# Varying a minibinder against a cyanobacterial peptidase A2 domain-containing protein

Target sequence: MSVILVRKEFVGDATFDRLKLWVIPVTTKFEERSHTFNFLVDTGSQRTVIDTVVSKIIDLKVGRESVEGVGVTGKERYFSAKLNLEIGPISFLDQNVLVAISLPGIYSRYQIDGILGADVLQSLYLKIDYPKKLLEIERLTTYY

Starting binder sequence: VDFDDADKPVDDERIEALKKELEKNFSGARLKFLMQILKRLRESKSDYIKKKLFRFLKRQLAQ

Folding the sequences together gives this model.
């Protein structure tokens, strides 16, 4: 059984109209600090990534060792962190994310501070309707 | 406030102007949070971080 937990219409959304990107609000939480940032829903990314600016705003503890990965623009170095993510009523506790020193400039220009990747998206049902400019996210309900 | 804001260096004049705008528009716990972000902006040695934090604070004023 699944229920629609997030529904966003992109009619009149400037980023969607120009770039056809599915950008949604995601609340980041670390300890008692939280703030909501704009995240690109990116089924082409294996990992969820946050801009280092997010870590500065919520005072996130970031791992000291960098890891190498292949980003959108080639090889990049990332740091790692754990934080809680909330997409509407959907929570991801102690989610492992990569921390990018910077995101591509086009994302910064359109106020995108994060990328939701397959590590998060794999547990969700995504309904993407370009003609209707509609994104819906569902999650299986577990009875106890 | 400058029209060519996004790519300009974040110098002390811009920081002080931003501080005054924040103090004029916010109070209480919200202002305390924003002032902590401004402090982190001032202390950062990274132009990228300074610019991103500056844009973040300006966005709070536009809401």
């Amino acid at each position: 059984m699944s229920v629609i937990l997030v529904r966003k219409e992109f009619v009149g959304d400037a980023t969607f109209d120009r770039l056809k990107l599915w950008v949604i609000p995601v609340t980041t939480k670390f300890e008692e600090r939280s703030h909501t940032f704009n995240f690109l829903v990116d089924t082409g990314s294996q990992r969820t990534v946050i801009d280092t600016v997010v870590s500065k705003i919520i005072d996130l503890k970031v791992g000291r060792e960098s890891v190498e990965g292949v980003g959108v623009t080639g090889k990049e170095r990332y740091f790692s962190a754990k934080l809680n993510l909330e997409i509407g009523p959907i929570s991801f506790l102690d989610q492992n994310v990569l921390v990018a020193i910077s995101l591509p400039g086009i994302y910064s220009r359109y106020q995108i501070d994060g990328i939701l990747g397959a590590d998060v998206l794999q547990s969700l049902y995504l309904k993407i309707d370009y003609p209707k400019k509609l994104l819906e996210i569902e999650r299986l309900t577990t009875y106890y | 406030v400058d029209f060519d804001d996004a790519d300009k260096p974040v110098d002390d004049e811009r920081i002080e102007a931003l501080k005054k705008e924040l103090e004029k528009n916010f109070s209480g716990a919200r202002l305390k949070f924003l002032m902590q972000i401004l402090k982190r902006l001032r202390e950062s040695k990274s132009d990228y971080i300074k610019k991103k934090l500056f844009r973040f604070l300006k966005r709070q004023l536009a809401q």

The target is a peptidase A2 domain-containing protein from Cyanobacteriota, and the binder is a helical miniprotein of 63 residues. All structures and binding effects described here come from computation, not from measurement.

The site on the target has a hydrophobic patch at V53 and I57, bordered by H35 and the acidic D51, D59 and D113, with a largely polar stretch from S108 to Q111 alongside. The starting binder meets it with helices 3 and 4. Each variant is made from, and compared with, the best design so far, called the incumbent.

## Helices 3 and 4 around the hydrophobic patch

K52M, in helix 4, leaves predicted binding about the same. The lysine forms salt bridges with target D51 and D113 and rests against V53. Methionine gives up the charge pairing but keeps V53 and adds packing against S108, which may compensate. The starting design remains the incumbent.

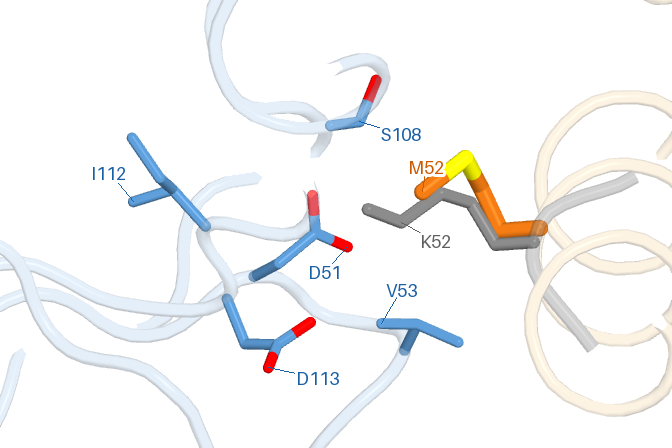
K52M near target D51, V53, S108 and D113, with the old side chain in gray, the new one in orange and target residues in blue. The close-ups each come from a single predicted structure, whose polar contacts are dashed; the text counts only contacts that most of the models share.

R40A, in helix 3, also makes little difference to the modelled interface, and is set aside. Alanine loses a salt bridge to target D59 and a hydrogen bond to the K56 backbone. Either these links add little, or contacts that shift elsewhere make up for them.

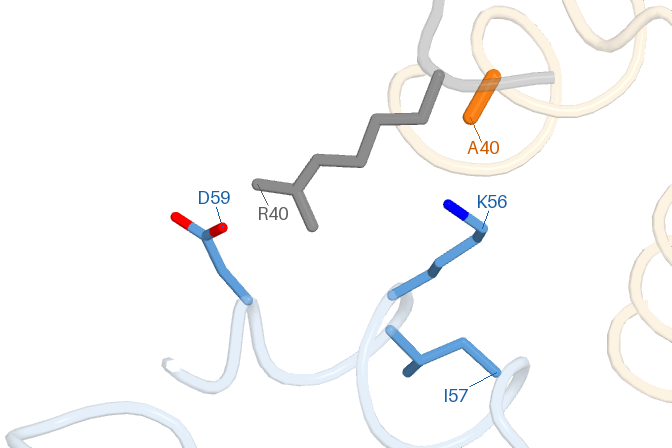
R40A beside target K56, I57 and D59.

F56A, in helix 4, is predicted to diminish binding sharply. The phenylalanine lies against target H35 and I57, and without it the model cannot place the binder reliably. The ring probably fills space that a methyl group leaves empty, and F56 stays.

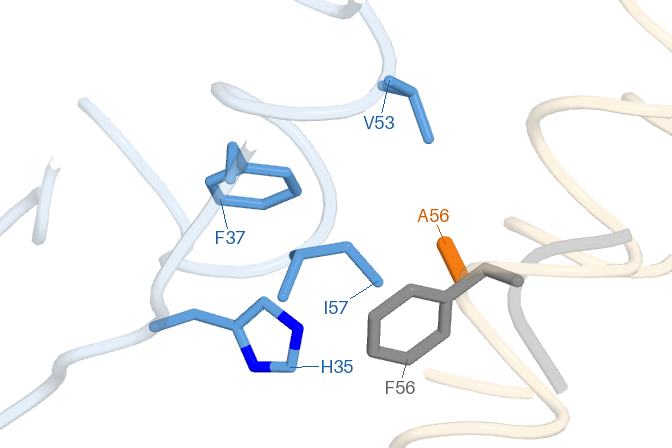
F56A among target H35, F37, V53 and I57.

With I49Q, in the same helix, predicted binding is essentially unchanged. Glutamine leans on target T52 as isoleucine does, suggesting that this contact tolerates a polar side chain. The incumbent stands.

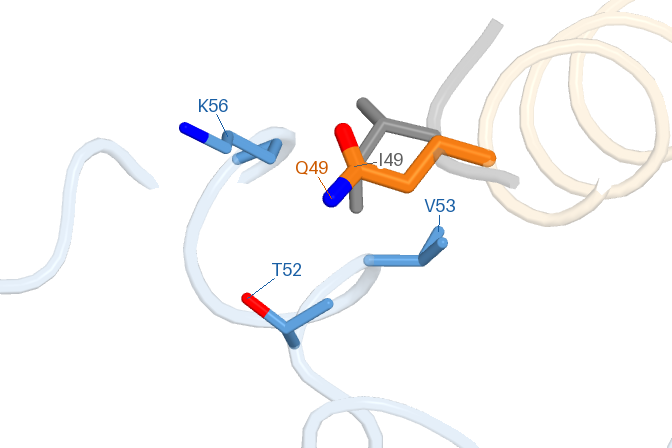
I49Q next to target T52, V53 and K56.

The I49Y variant is less likely to bind, by the model, and is dropped. It yields no dependable bound arrangement to inspect. Since isoleucine and glutamine both fit beside target T52, the rigid ring may be too bulky.

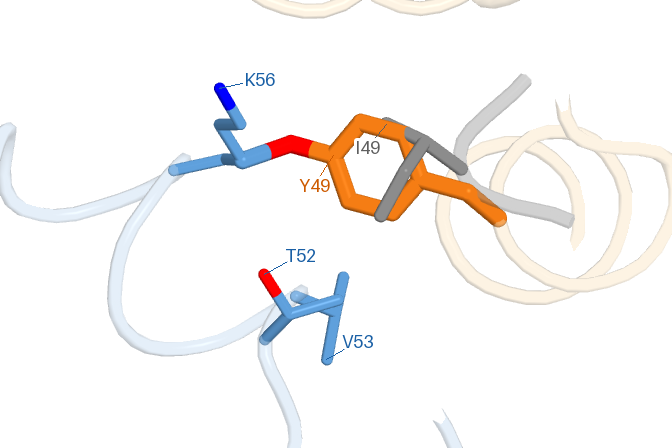
I49Y with target T52, V53 and K56.

## Helix 1 and the edges of the site

A6W, in helix 1, is predicted to boost binding greatly. Alanine makes no lasting contact, whereas tryptophan reaches target S108 and R109. Binder F3 also settles against target A14, and binder Y48 gains a hydrogen bond to target S108, although some packing on target I57 and T52 is lost. The broad indole plausibly anchors helix 1 as an additional binding surface. This variant becomes the incumbent.

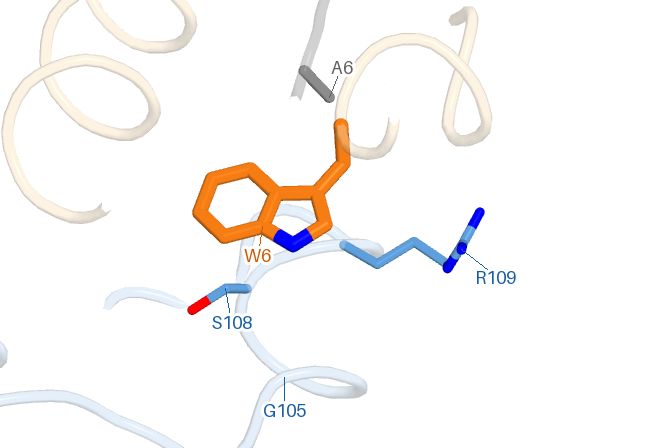
A6W alongside target G105, S108 and R109.

With F33D, in helix 3, the modelled interface improves. Phenylalanine simply rests on target H35, while aspartate hydrogen-bonds to it and forms a salt bridge with target R33. This strand of the target seems to suit a complementary polar partner better than a hydrophobic one. The replacement is carried forward with A6W.

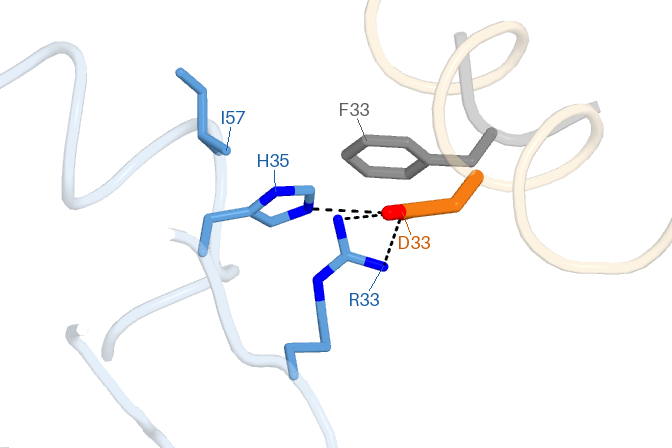
Binder F33D near target R33, H35 and I57.

## Helix 4 and the target surface around D113

K52H makes predicted binding much weaker and is rejected. Histidine still touches target V53 but loses the salt bridges to D51 and D113 and a hydrogen bond to the I112 backbone. Helix 1 of the binder sheds contacts too. Because uncharged methionine is tolerated in the starting design, histidine's shorter reach and rigid ring may matter as much as the lost charge.

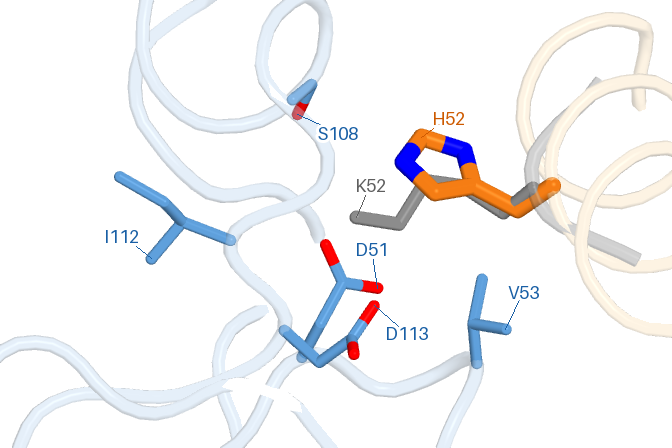
K52H among target D51, V53, I112 and D113.

The modelled interface deteriorates with R59Y, near the binder's C-terminus. Tyrosine keeps the packing against target Q111 and adds a hydrogen bond to N38, but forfeits the salt bridge to D113. The new bond apparently does not repay that loss, so R59 stays.

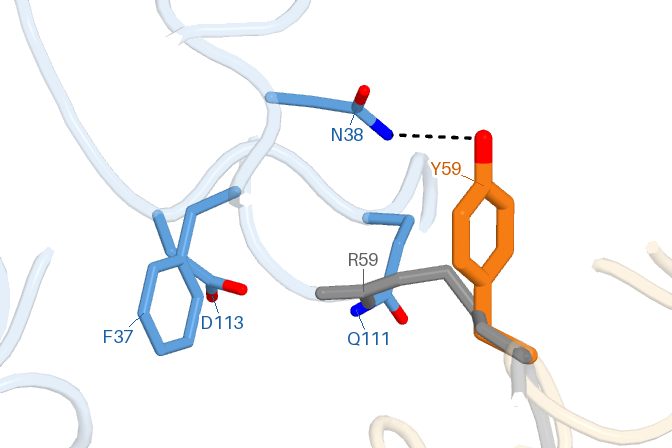
R59Y beside target N38, Q111 and D113.

R55Q, a helical turn earlier, gives stronger predicted binding and joins the incumbent. Glutamine retains the hydrogen bond to the target S108 backbone and the contact with Q111, while losing a bond to the R109 backbone. These contacts do not explain the gain, though removing a positive charge near target R109 might help.

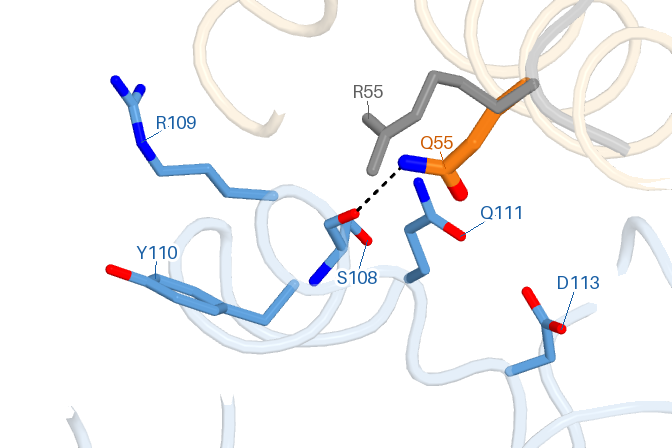
R55Q with target S108, R109 and Q111.

The K52I variant is far less likely to bind, by the model, and is discarded. Lysine's network with target D51, V53, I112 and D113 gives way to a complex too uncertain to interpret. Unlike methionine, isoleucine branches close to the backbone, so it may fit poorly as well as lacking the charge.

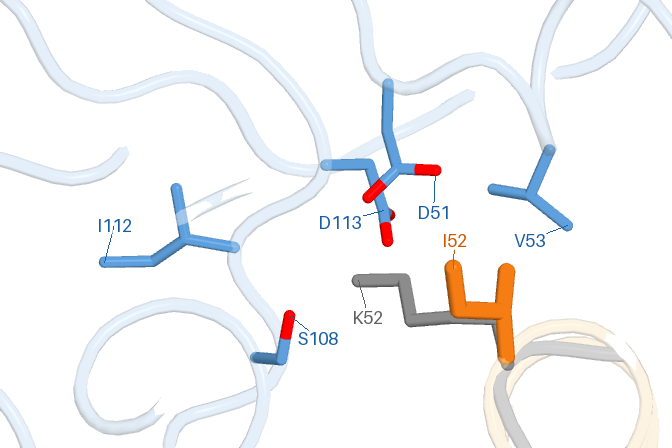
K52I overlaid on the incumbent's pose, with target D51, V53, I112 and D113.

## Contacts near target R109 and Q111

F3Y, in helix 1, has no appreciable effect on predicted binding. Either ring nestles against target A14, R109 and Y110. Tyrosine adds hydrogen bonds to target T15 and, through its backbone, to R109, but these may only replace bonds to water. The incumbent keeps F3.

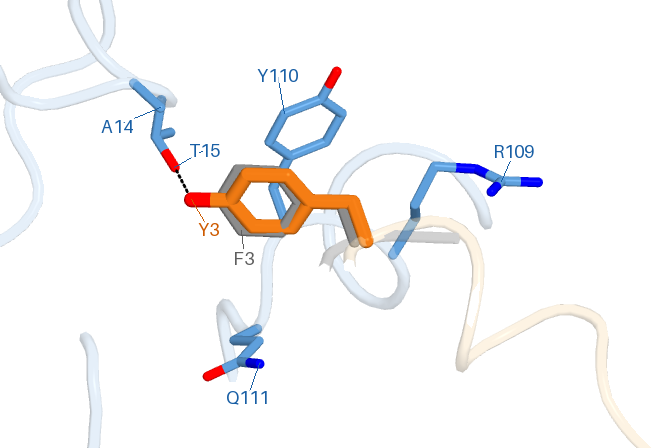
F3Y among target A14, T15, R109 and Y110.

Predicted binding also holds level with D4Q, which is not adopted. Aspartate forms a salt bridge with target R109, whereas glutamine only grazes it. That charge pair therefore looks dispensable.

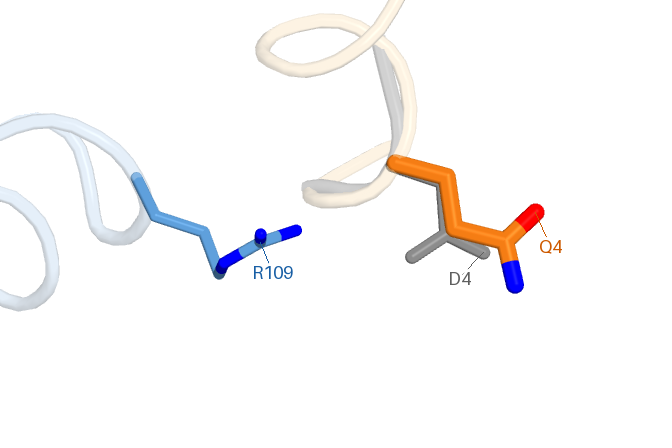
D4Q next to target R109.

D4R and R59K together are predicted to diminish binding, and neither is kept. Arginine at position 4 loses the contact with target R109 and may be repelled by it. Lysine at position 59 preserves the salt bridge to target D113 and lies against Q111. The charge reversal is a plausible cause, but the effects of the replacements cannot be separated.

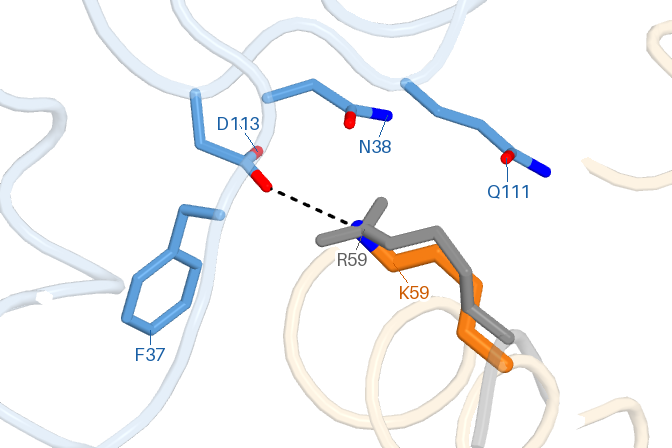
R59K, from the variant that also carries D4R, near target Q111 and D113.

## Helices 3 and 4 along the charged border

Combining D33N with K52I makes predicted binding far weaker, and the incumbent stands. No reliable complex emerges, so the fate of the hydrogen bond from binder position 33 to target H35 is unknown. K52I alone causes a large decline and could account for this one, leaving the effect of D33N unresolved.

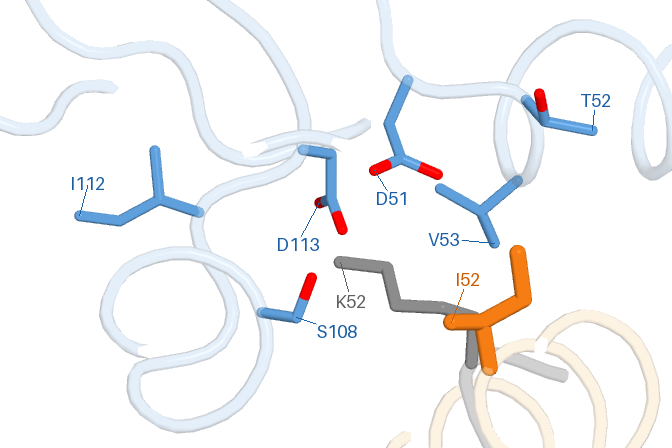
K52I, from the variant that also carries D33N, with target D51, V53 and D113.

With R59P, the modelled interface deteriorates severely, and arginine is retained. Proline loses the salt bridge to target D113 and scarcely reaches Q111, while binder K52 loses its bond to the target I112 backbone. Proline also lacks the amide hydrogen that a helix relies on, so it probably disturbs the end of helix 4.

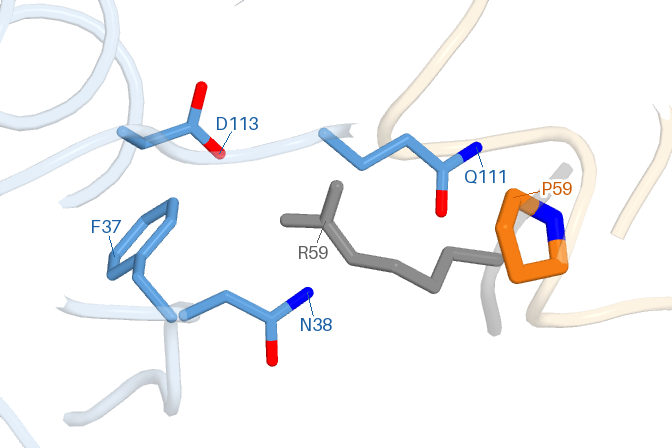
R59P beside target N38, Q111 and D113.

The K52R variant is about as likely to bind as the incumbent, by the model, and does not displace it. Arginine reproduces lysine's contacts with target D51, V53, I112 and D113, and adds packing and a hydrogen bond at S108. This fits a preference for a long, flexible side chain, with no evident reward for the extra contacts.

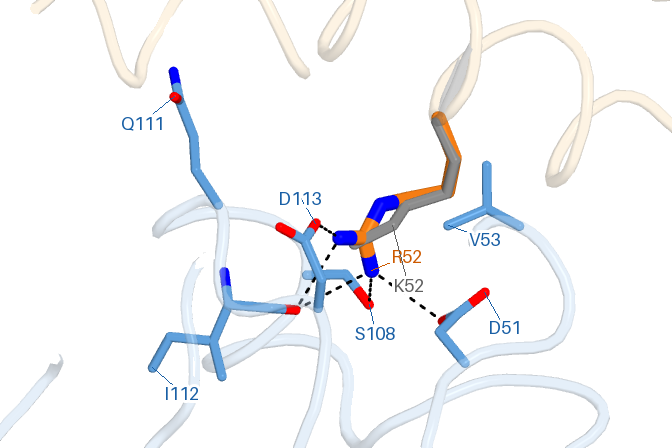
K52R among target D51, V53, S108, I112 and D113.

Q36Y and R40M, made together in helix 3, are predicted to boost binding, and both enter the incumbent. Where glutamine has no stable contact, tyrosine lies against target R33 and D59 and hydrogen-bonds to D59. Methionine trades arginine's salt bridge to target D59 and its bonds to the K56 and I57 backbone for packing against K56. Tyrosine may take over as the partner of D59, but neither replacement is tested alone, so the credit belongs to the pair.

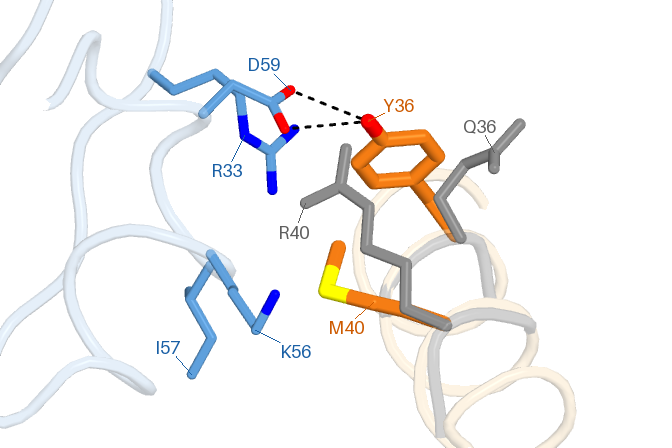
Q36Y and R40M with target R33, K56, I57 and D59.

## The whole interface

The best design overall carries A6W, F33D, Q36Y, R40M and R55Q. Its predicted binding is far stronger than that of the starting design, and its interface is modelled with confidence.

Final binder sequence: VDFDDWDKPVDDERIEALKKELEKNFSGARLKDLMYILKMLRESKSDYIKKKLFQFLKRQLAQ

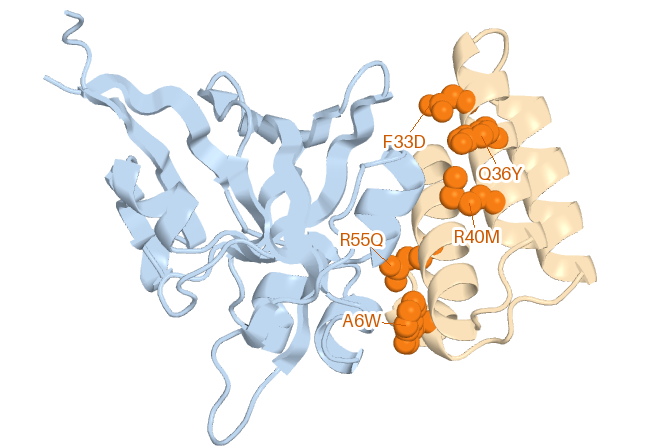
The final complex, with the target in pale blue, the binder in pale orange and side chains that differ from the start as orange spheres.

The predictions favor a binder whose helix 4 covers the target's hydrophobic patch, with a large ring such as F56 against target H35, F37 and I57. Binder I37 and L53 also pack on this patch, and binder Y48 hydrogen-bonds to target D51, though no variant tests these positions. Position 52 suits a long, flexible side chain: lysine or arginine pairs with target D51 and D113, and methionine is tolerated in the starting design. Arginine is favored at position 59, facing target D113, and glutamine is preferred to arginine at 55.

Around that core, the predictions favor tryptophan at position 6 against target S108 and R109, aspartate at 33 facing target R33 and H35, and tyrosine at 36 combined with methionine at 40. They argue against alanine at 56, histidine or isoleucine at 52, tyrosine at 49, tyrosine or especially proline at 59, and the combination of D4R with R59K.